Reshaping a nanobody against a DUF7662 domain

The target is a DUF7662 domain-containing protein from Alphaproteobacteria, possibly just one domain of it. Its site spans strands, loops and helices, and mixes hydrophobic side chains with many acidic ones. Every structure and outcome here is predicted, and none rests on a binding measurement.

Target: MSAPRYARLRAYLAGLEGDPATLTFETIEEIVGGELPEAARADEDWWSNEPGQIVRRQTEGWLDAGYIVADVDLERGVARFVED

Starting nanobody (VHH): QVQLVETGGGLVQAGGSLRLSCVASGGTLDTYIVGWFRQAPGKERDFVAGIVSRSGSTYYQDSVKGRFTISRDNAKNTVYLQMNSLKPEDTAVYYCKAVDRGRGSLFSTSGVWGRGTLVTVSS

In silico complex, binder last:
């Protein structure tokens, strides 16, 4: 199941029709309508493409749109999404 | 486990071109993200370019966009980096890295590295 906030990210990425997106954390927060958790800003593994065991995983926001996170730069606060 | 070997490095004049190859053995790259990194003397290893093997989607460090092209040849189990308009600042050891995309990204600690190939760009 997707959380409402990550469903907005999913919808945003689905609307790109396969184009890559480089998004700042601030832009992602605007899309999802709230602050990213501290783990997203501190831990590259938060951005992992592996499904977690926790319901309402953030990966629903990109995997369900057919995207993966290709890289993340925690210092600059930027994530790159590419079509899988 | 997949093993990676880079080739194609050498000495080239500024403005010139080189093509690097990253040949995989011991498995296919079908589920992998594959990327090129480089390490200049005295610097940390920096990302250059990546490709998602399944989709062919590519992405680049800003400083190389428009000059470098990453590609793959599935039949040869090989990923290439075409480097055009080379500058002395591109001088580095270039490394290939592969990560299963279900386990991480090119920036994860997991995955496999090649041994590197030296590129020297003279003025």
């Amino acid at each position: 199941m997707s959380a409402p906030r990550y469903a907005r990210l999913r919808a945003y990425l689905a609307g790109l029709e396969g184009d890559p997106a480089t998004l700042t954390f601030e832009t992602i927060e605007e899309i999802v309508g709230g602050e990213l958790p501290e783990a997203a800003r501190a831990d590259e593994d938060w951005w992992s493409n592996e499904p977690g065991q926790i319901v309402r995983r953030q990966t629903e926001g990109w995997l369900d749109a057919g995207y993966i996170v290709a890289d993340v730069d925690l210092e600059r606060g930027v994530a790159r999404f590419v079509e899988d | 486990q997949v093993q990676l070997v880079e080739t194609g490095g050498g000495l080239v004049q500024a403005g010139g071109s080189l093509r690097l190859s990253c040949v995989a053995s011991g498995g296919t790259l079908d589920t992998y993200i594959v990327g090129w990194f480089r390490q200049a003397p005295g610097k940390e290893r920096d990302f250059v370019a990546g490709i998602v093997s399944r989709s062919g989607s590519t992405y680049y460090q800003d400083s190389v966009k428009g000059r470098f092209t990453i590609s793959r040849d599935n039949a040869k189990n090989t990923v290439y980096l075409q480097m055009n308009s080379l500058k002395p600042e591109d001088t580095a050891v270039y490394y290939c890295k592969a990560v299963d995309r279900g386990r991480g990204s090119l920036f994860s600690t997991s995955g496999v590295w090649g041994r590197g190939t030296l590129v020297t760009v003279s003025s």

Numbering is sequential along each chain, without an antibody scheme. Swaps are always in the nanobody, and each round modifies the running best, initially the starting design.

Round 1. G102→K and R103→K change neighbours in CDR3, whose original contacts are unknown because the starting design has no reliable placement on the target. The prediction is about level. The variant has no reliable placement either, so extra positive charge here seems insufficient, even against an acidic surface. The starting design stays.

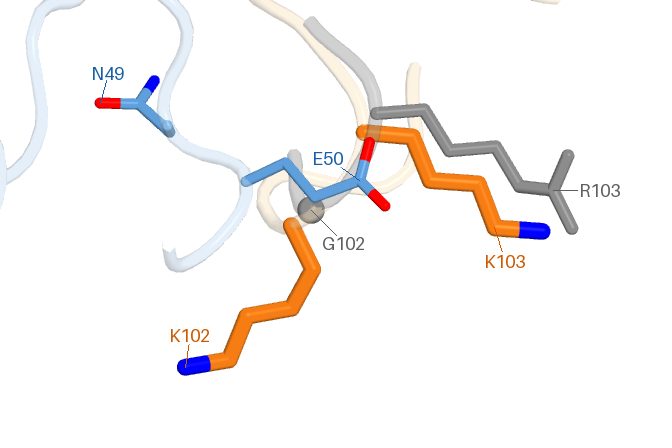
G102→K and R103→K near target N49 and E50, with old side chains gray, new ones orange and target residues blue. Dashes in these pictures mark polar contacts in a single prediction; the text goes by what most predictions agree on, which may be fewer bonds.

Round 2. S105→H and F107→S also alter CDR3 positions with no established contacts. This pair comes out far ahead in the prediction and becomes the running best. H105 lies against target E44, W47, V69, A70 and V72, hydrogen bonding to E44 and the W47 backbone. S107 bonds through its backbone to target D71 and also bonds to the V72 backbone. A ring that both packs and hydrogen bonds, with a small polar residue nearby, probably suits this mixed patch, though the swaps' shares cannot be separated.

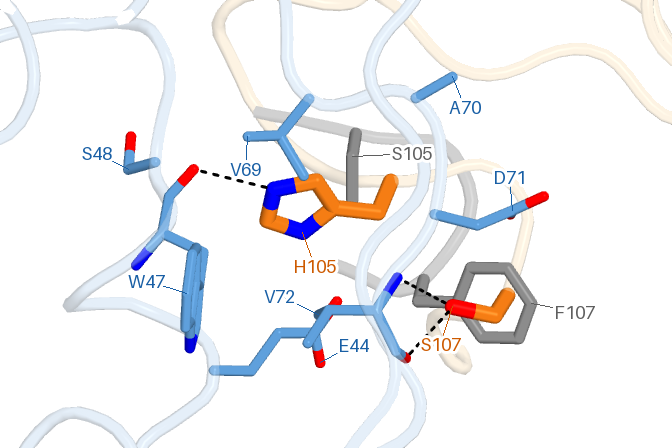
S105→H and F107→S with target E44, W47 and V69 to V72.

Round 3. R101→K, L106→F and S108→G are all in CDR3. R101 bonds through its backbone to target N49, rests on I68 and forms a salt bridge with D84. L106 pairs backbones with target A70, and S108 grazes target E44. The swaps are expected to make little difference, and the running best stands. K101 keeps arginine's contacts, while F106 keeps the pairing and adds a backbone bond to target D71. S107 loses its bond to target V72. Conserved charge and backbone pairing plausibly explain the tolerance.

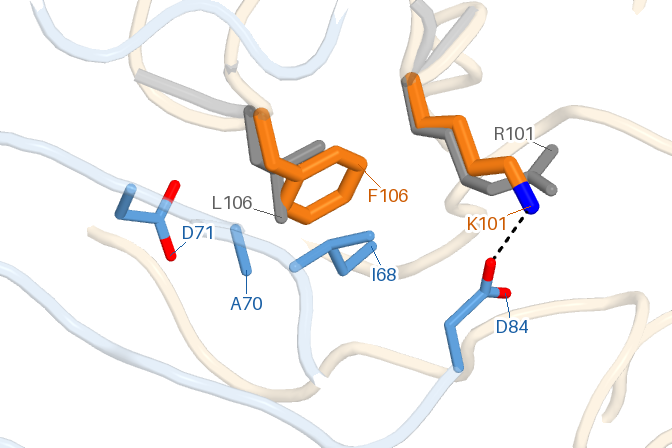
R101→K and L106→F with target I68, A70, D71 and D84.

Round 4. V52→I enlarges a CDR2 residue touching target I68, V82 and D84, while S107→R replaces the serine bonded to target D71 and V72. The variant comes out behind in the prediction and is dropped. I52 no longer touches D84, and R107 merely leans on D71. H105 gains contacts with target D71 and V72 but loses E44 and its bond to W47. Arginine may be too bulky here despite its complementary charge, although I52 could contribute.

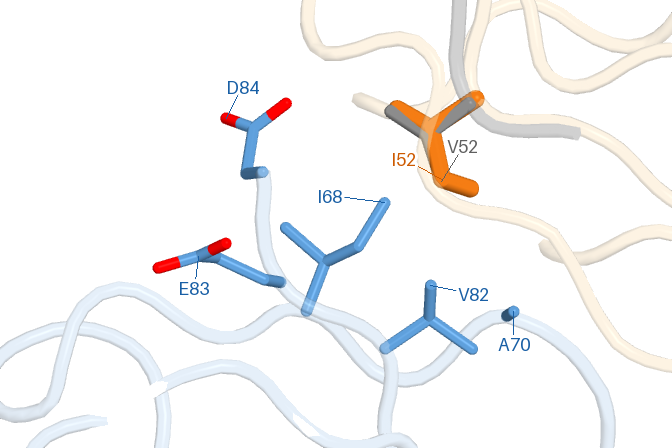
V52→I with target I68, V82 and D84.

Round 5. S55→H and S57→N replace CDR2 serines bonded to the target's E83 backbone, with S55 also touching D84. H105→I replaces the ring lying against target E44, W47 and the strand around A70. Together they are expected to hurt, so none is kept. N57 retains its bond, but H55 makes no lasting contact, and nanobody R54 loses its salt bridge to target D84. I105 packs along target V69 to V72 but lacks histidine's hydrogen bonds. Polar contacts lost in both loops are the likely cost.

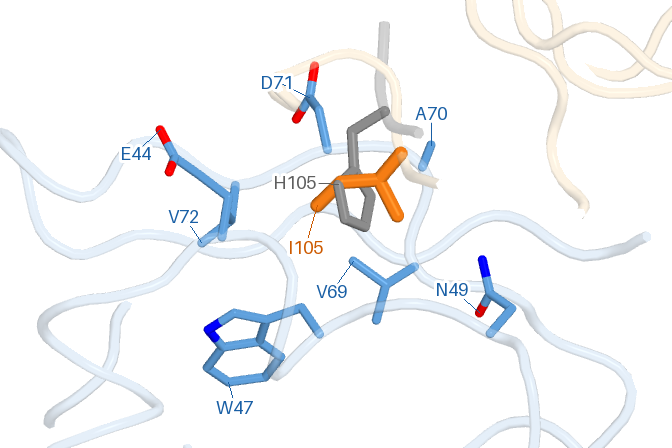
H105→I with target E44, W47 and V69 to V72.

Round 6. V52→K puts a charge where valine touches target I68, V82 and D84, and R101→Y replaces the arginine paired with D84. The prediction puts this variant far behind, and it is discarded. No dependable binding arrangement emerges. Lysine beside hydrophobic residues, the missing salt bridge, or both could be responsible.

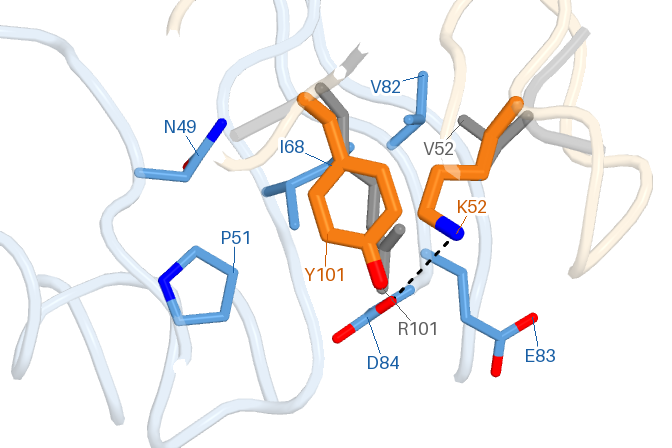
V52→K and R101→Y with target N49, I68, V82 and D84.

Round 7. V52→I and R101→K change two residues touching target I68 and D84, and S107→K replaces the serine bonded to target D71 and V72. This combination is expected to hurt badly and is set aside. I52 and K101 preserve their predecessors' contacts, but K107 only rests against D71, and H105 loses target E44. The echo of round 4 suggests that long side chains at 107 unsettle the loop, though both rounds also contain I52.

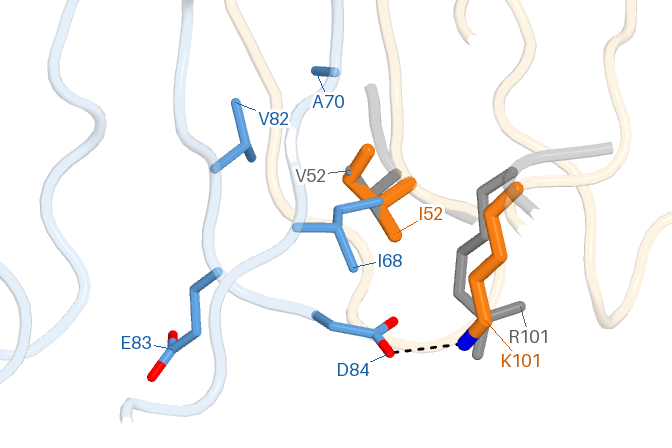
V52→I and R101→K with target I68, V82 and D84.

Round 8. R101→Q, H105→R and L106→H change CDR3's salt bridge to target D84, its ring against target E44 and W47, and its backbone partner for target A70. The design comes out far behind in the prediction, leaving the running best unchanged. It has no credible docked position. Glutamine cannot form the salt bridge and arginine may fit poorly in histidine's place, but no single swap can be blamed.

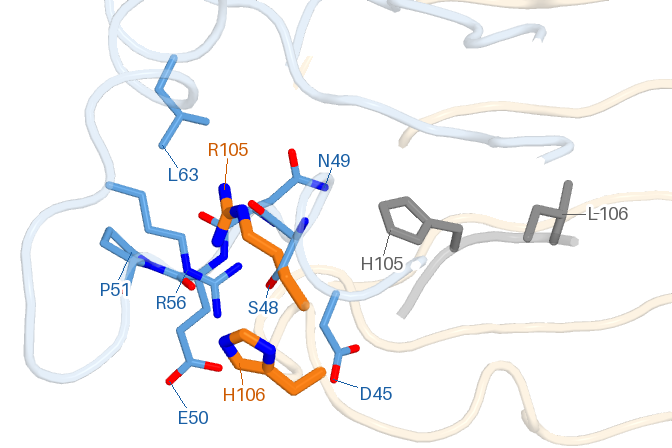
H105→R and L106→H overlaid on the earlier pose, with target D45, S48, N49 and E50.

Round 9. Y59→N replaces a CDR2 tyrosine covering target P20, A70, R80 and V82 and bonded to D71. R101→L replaces the partner of target D84, and S108→G a serine brushing target E44. A large setback is predicted, and the swaps are dropped. The nanobody again lacks a reliable placement. G108 was tolerated in round 3, so suspicion falls on the lost charge at 101 or on asparagine's poor hydrophobic packing at 59.

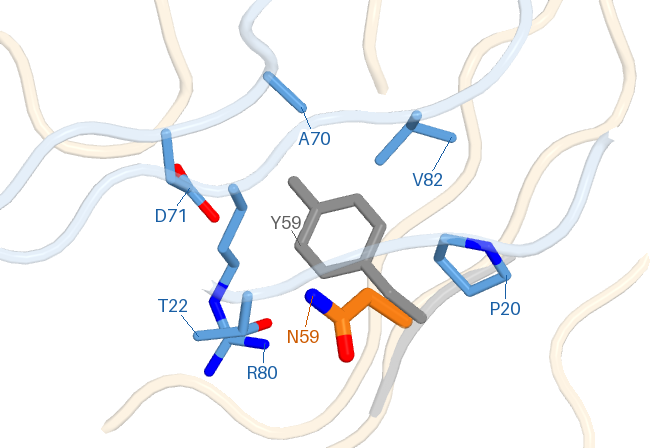
Y59→N overlaid on the earlier pose, with target P20, D71, R80 and V82.

Round 10. R54→T and S55→D alter CDR2, where R54 forms a salt bridge with target D84, and S55 touches D84 and bonds to the target's E83 backbone. These swaps are expected to hurt greatly, and neither is retained. The modelled complex becomes uncertain. Removing a positive charge while adding a negative one beside two target acids probably creates repulsion.

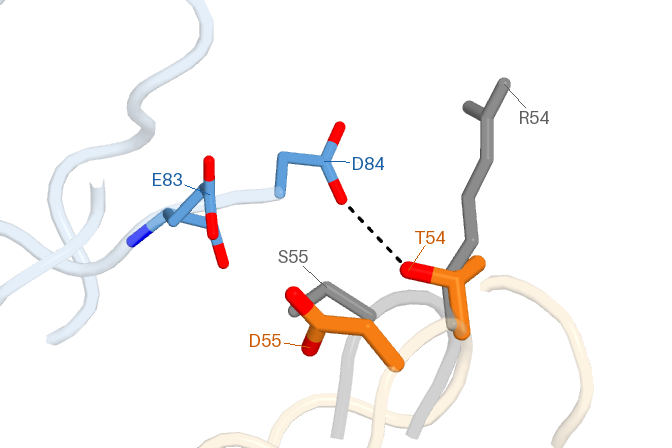
S55→D and R54→T with target E83 and D84.

Round 11. Y59→T shrinks the tyrosine that touches target P20, A70, R80 and V82 and bonds to D71. On its own, it comes out far ahead in the prediction and gives a new running best. T59 touches only R80 and V82. Framework D46 gains a salt bridge with target R76, although it also nears target D73, and framework E44 nears target E75, both like-charge pairings. R54 loses its salt bridge to target D84, and R101 its bond to target N49. The smaller residue may let the nanobody settle differently, a reminder that a side chain with more contacts need not be better.

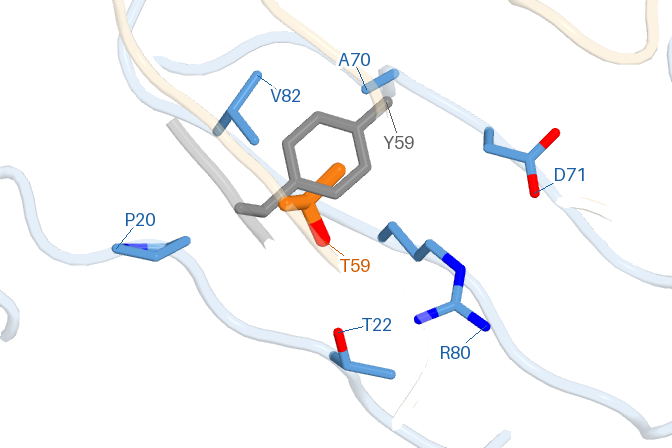
Y59→T with target P20, D71, R80 and V82.

Round 12. V52→F enlarges a valine that now touches only target I68. The prediction hardly moves, so valine stays. F52 also reaches target D84, and T59 gains a bond to target T22, but S55 and R101 stop packing against D84. Gains and losses appear to cancel.

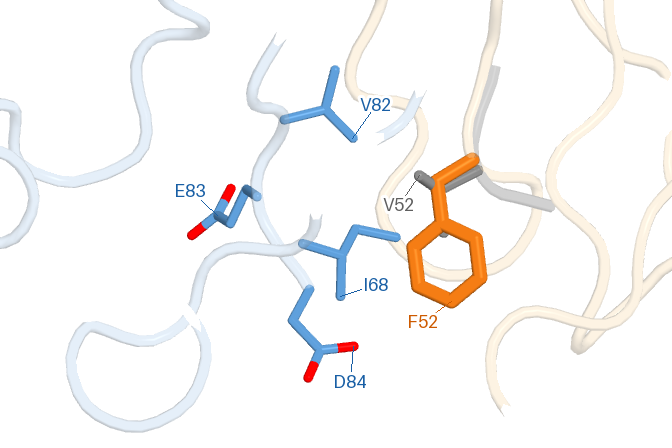
V52→F with target I68, V82 and D84.

Round 13. S57→Y replaces a serine touching target V82 and bonded to the E83 backbone, and S108→Y one that skims target D45. The pair lands far behind in the prediction and is abandoned. No trustworthy complex is found. Either ring might crowd the interface, and tyrosine at 57 probably cannot reproduce serine's short-range bond.

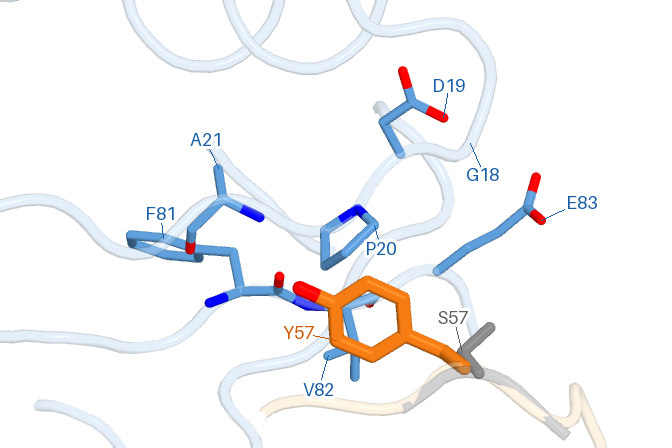
S57→Y overlaid on the earlier pose, with target P20, V82 and E83.

Round 14. T31→D in CDR1 and S110→G in CDR3 change residues with no lasting target contact, while V52→F replaces the valine on target I68. The trio is expected to help, and it becomes the running best. F52 touches target I68 and D84, while D31 and G110 still make no stable contact. Since F52 alone was neutral, the gain presumably involves one or both of the other swaps, but the contacts do not explain it.

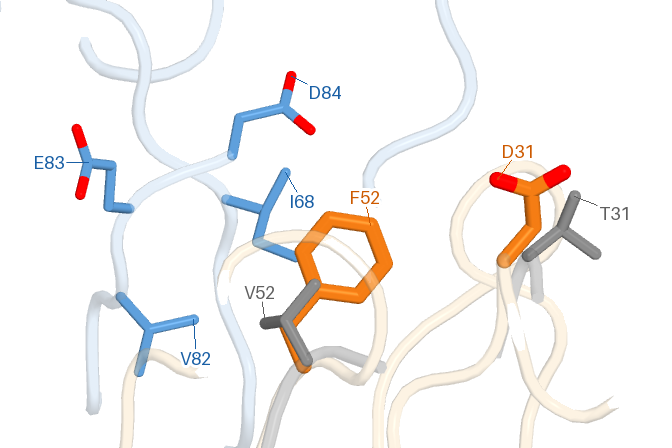
V52→F and T31→D, with target I68, V82 and D84.

Round 15. F52→L replaces the ring on target I68 and D84. S107→E replaces a serine now touching target E44 and V72 and bonded to D71 and the V72 backbone. In the prediction the variant falls far behind, and it is not kept. Its placement is unreliable. Both valine and phenylalanine are tolerated at 52, so a glutamate between two target acids is the likelier cause.

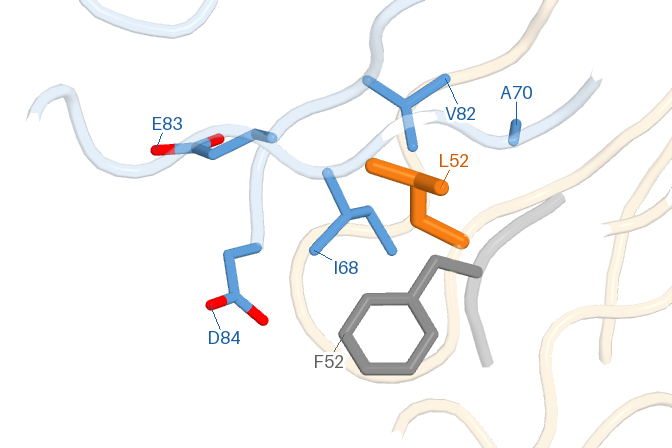
F52→L overlaid on the earlier pose, with target I68, V82 and D84.

Round 16. T58→I and T59→S alter CDR2, where T58 grazes target P20 and V82, and T59 packs against target R80 and V82. S107→D replaces the serine bonded to target D71 and V72. The swaps are expected to hurt severely, and the running best holds. No convincing complex forms in the model. Aspartate probably meets repulsion from target E44 and D71, and losing threonine's methyl group at 59 may add to the cost.

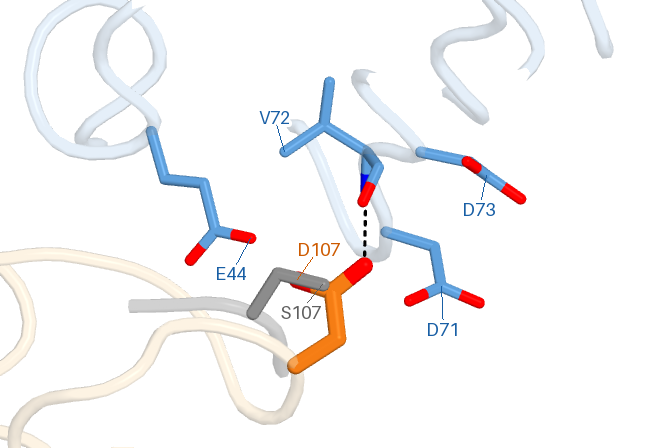
S107→D with target E44, D71, V72 and D73.

The overall best is the round 14 design, carrying T31→D, V52→F, Y59→T, S105→H, F107→S and S110→G. It comes out far ahead of the start in the prediction, with a confidently modelled interface.

Final nanobody: QVQLVETGGGLVQAGGSLRLSCVASGGTLDDYIVGWFRQAPGKERDFVAGIFSRSGSTTYQDSVKGRFTISRDNAKNTVYLQMNSLKPEDTAVYYCKAVDRGRGHLSSTGGVWGRGTLVTVSS

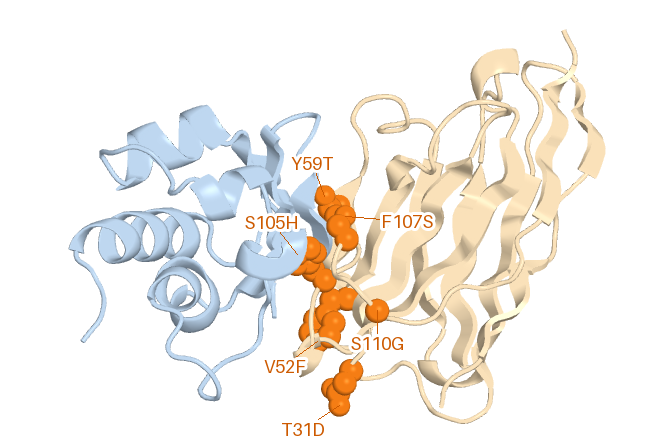
The whole final complex, with the target pale blue, the nanobody pale orange and side chains that differ from the start as orange spheres.

The predictions favor a CDR3 laid along the target's V69 to V72 strand. That means histidine at 105 to pack and hydrogen bond, backbone pairing from leucine or phenylalanine at 106, and a small, neutral serine at 107. They also favor a positive residue at 101, arginine or lysine, facing target D84. In CDR2 they prefer threonine to tyrosine at 59, accept valine or phenylalanine at 52 against target I68, and retain serines at 55 and 57 for the target's E83 backbone. Framework D46, F47, Y60 and Q61 add support around target R76 and R80.

The predictions disfavor charged residues at 107, acid beside target E83 and D84, loss of the charge at 101, and bulky rings at 57 and 108. Each of these warnings comes from combined swaps, so each remains an inference.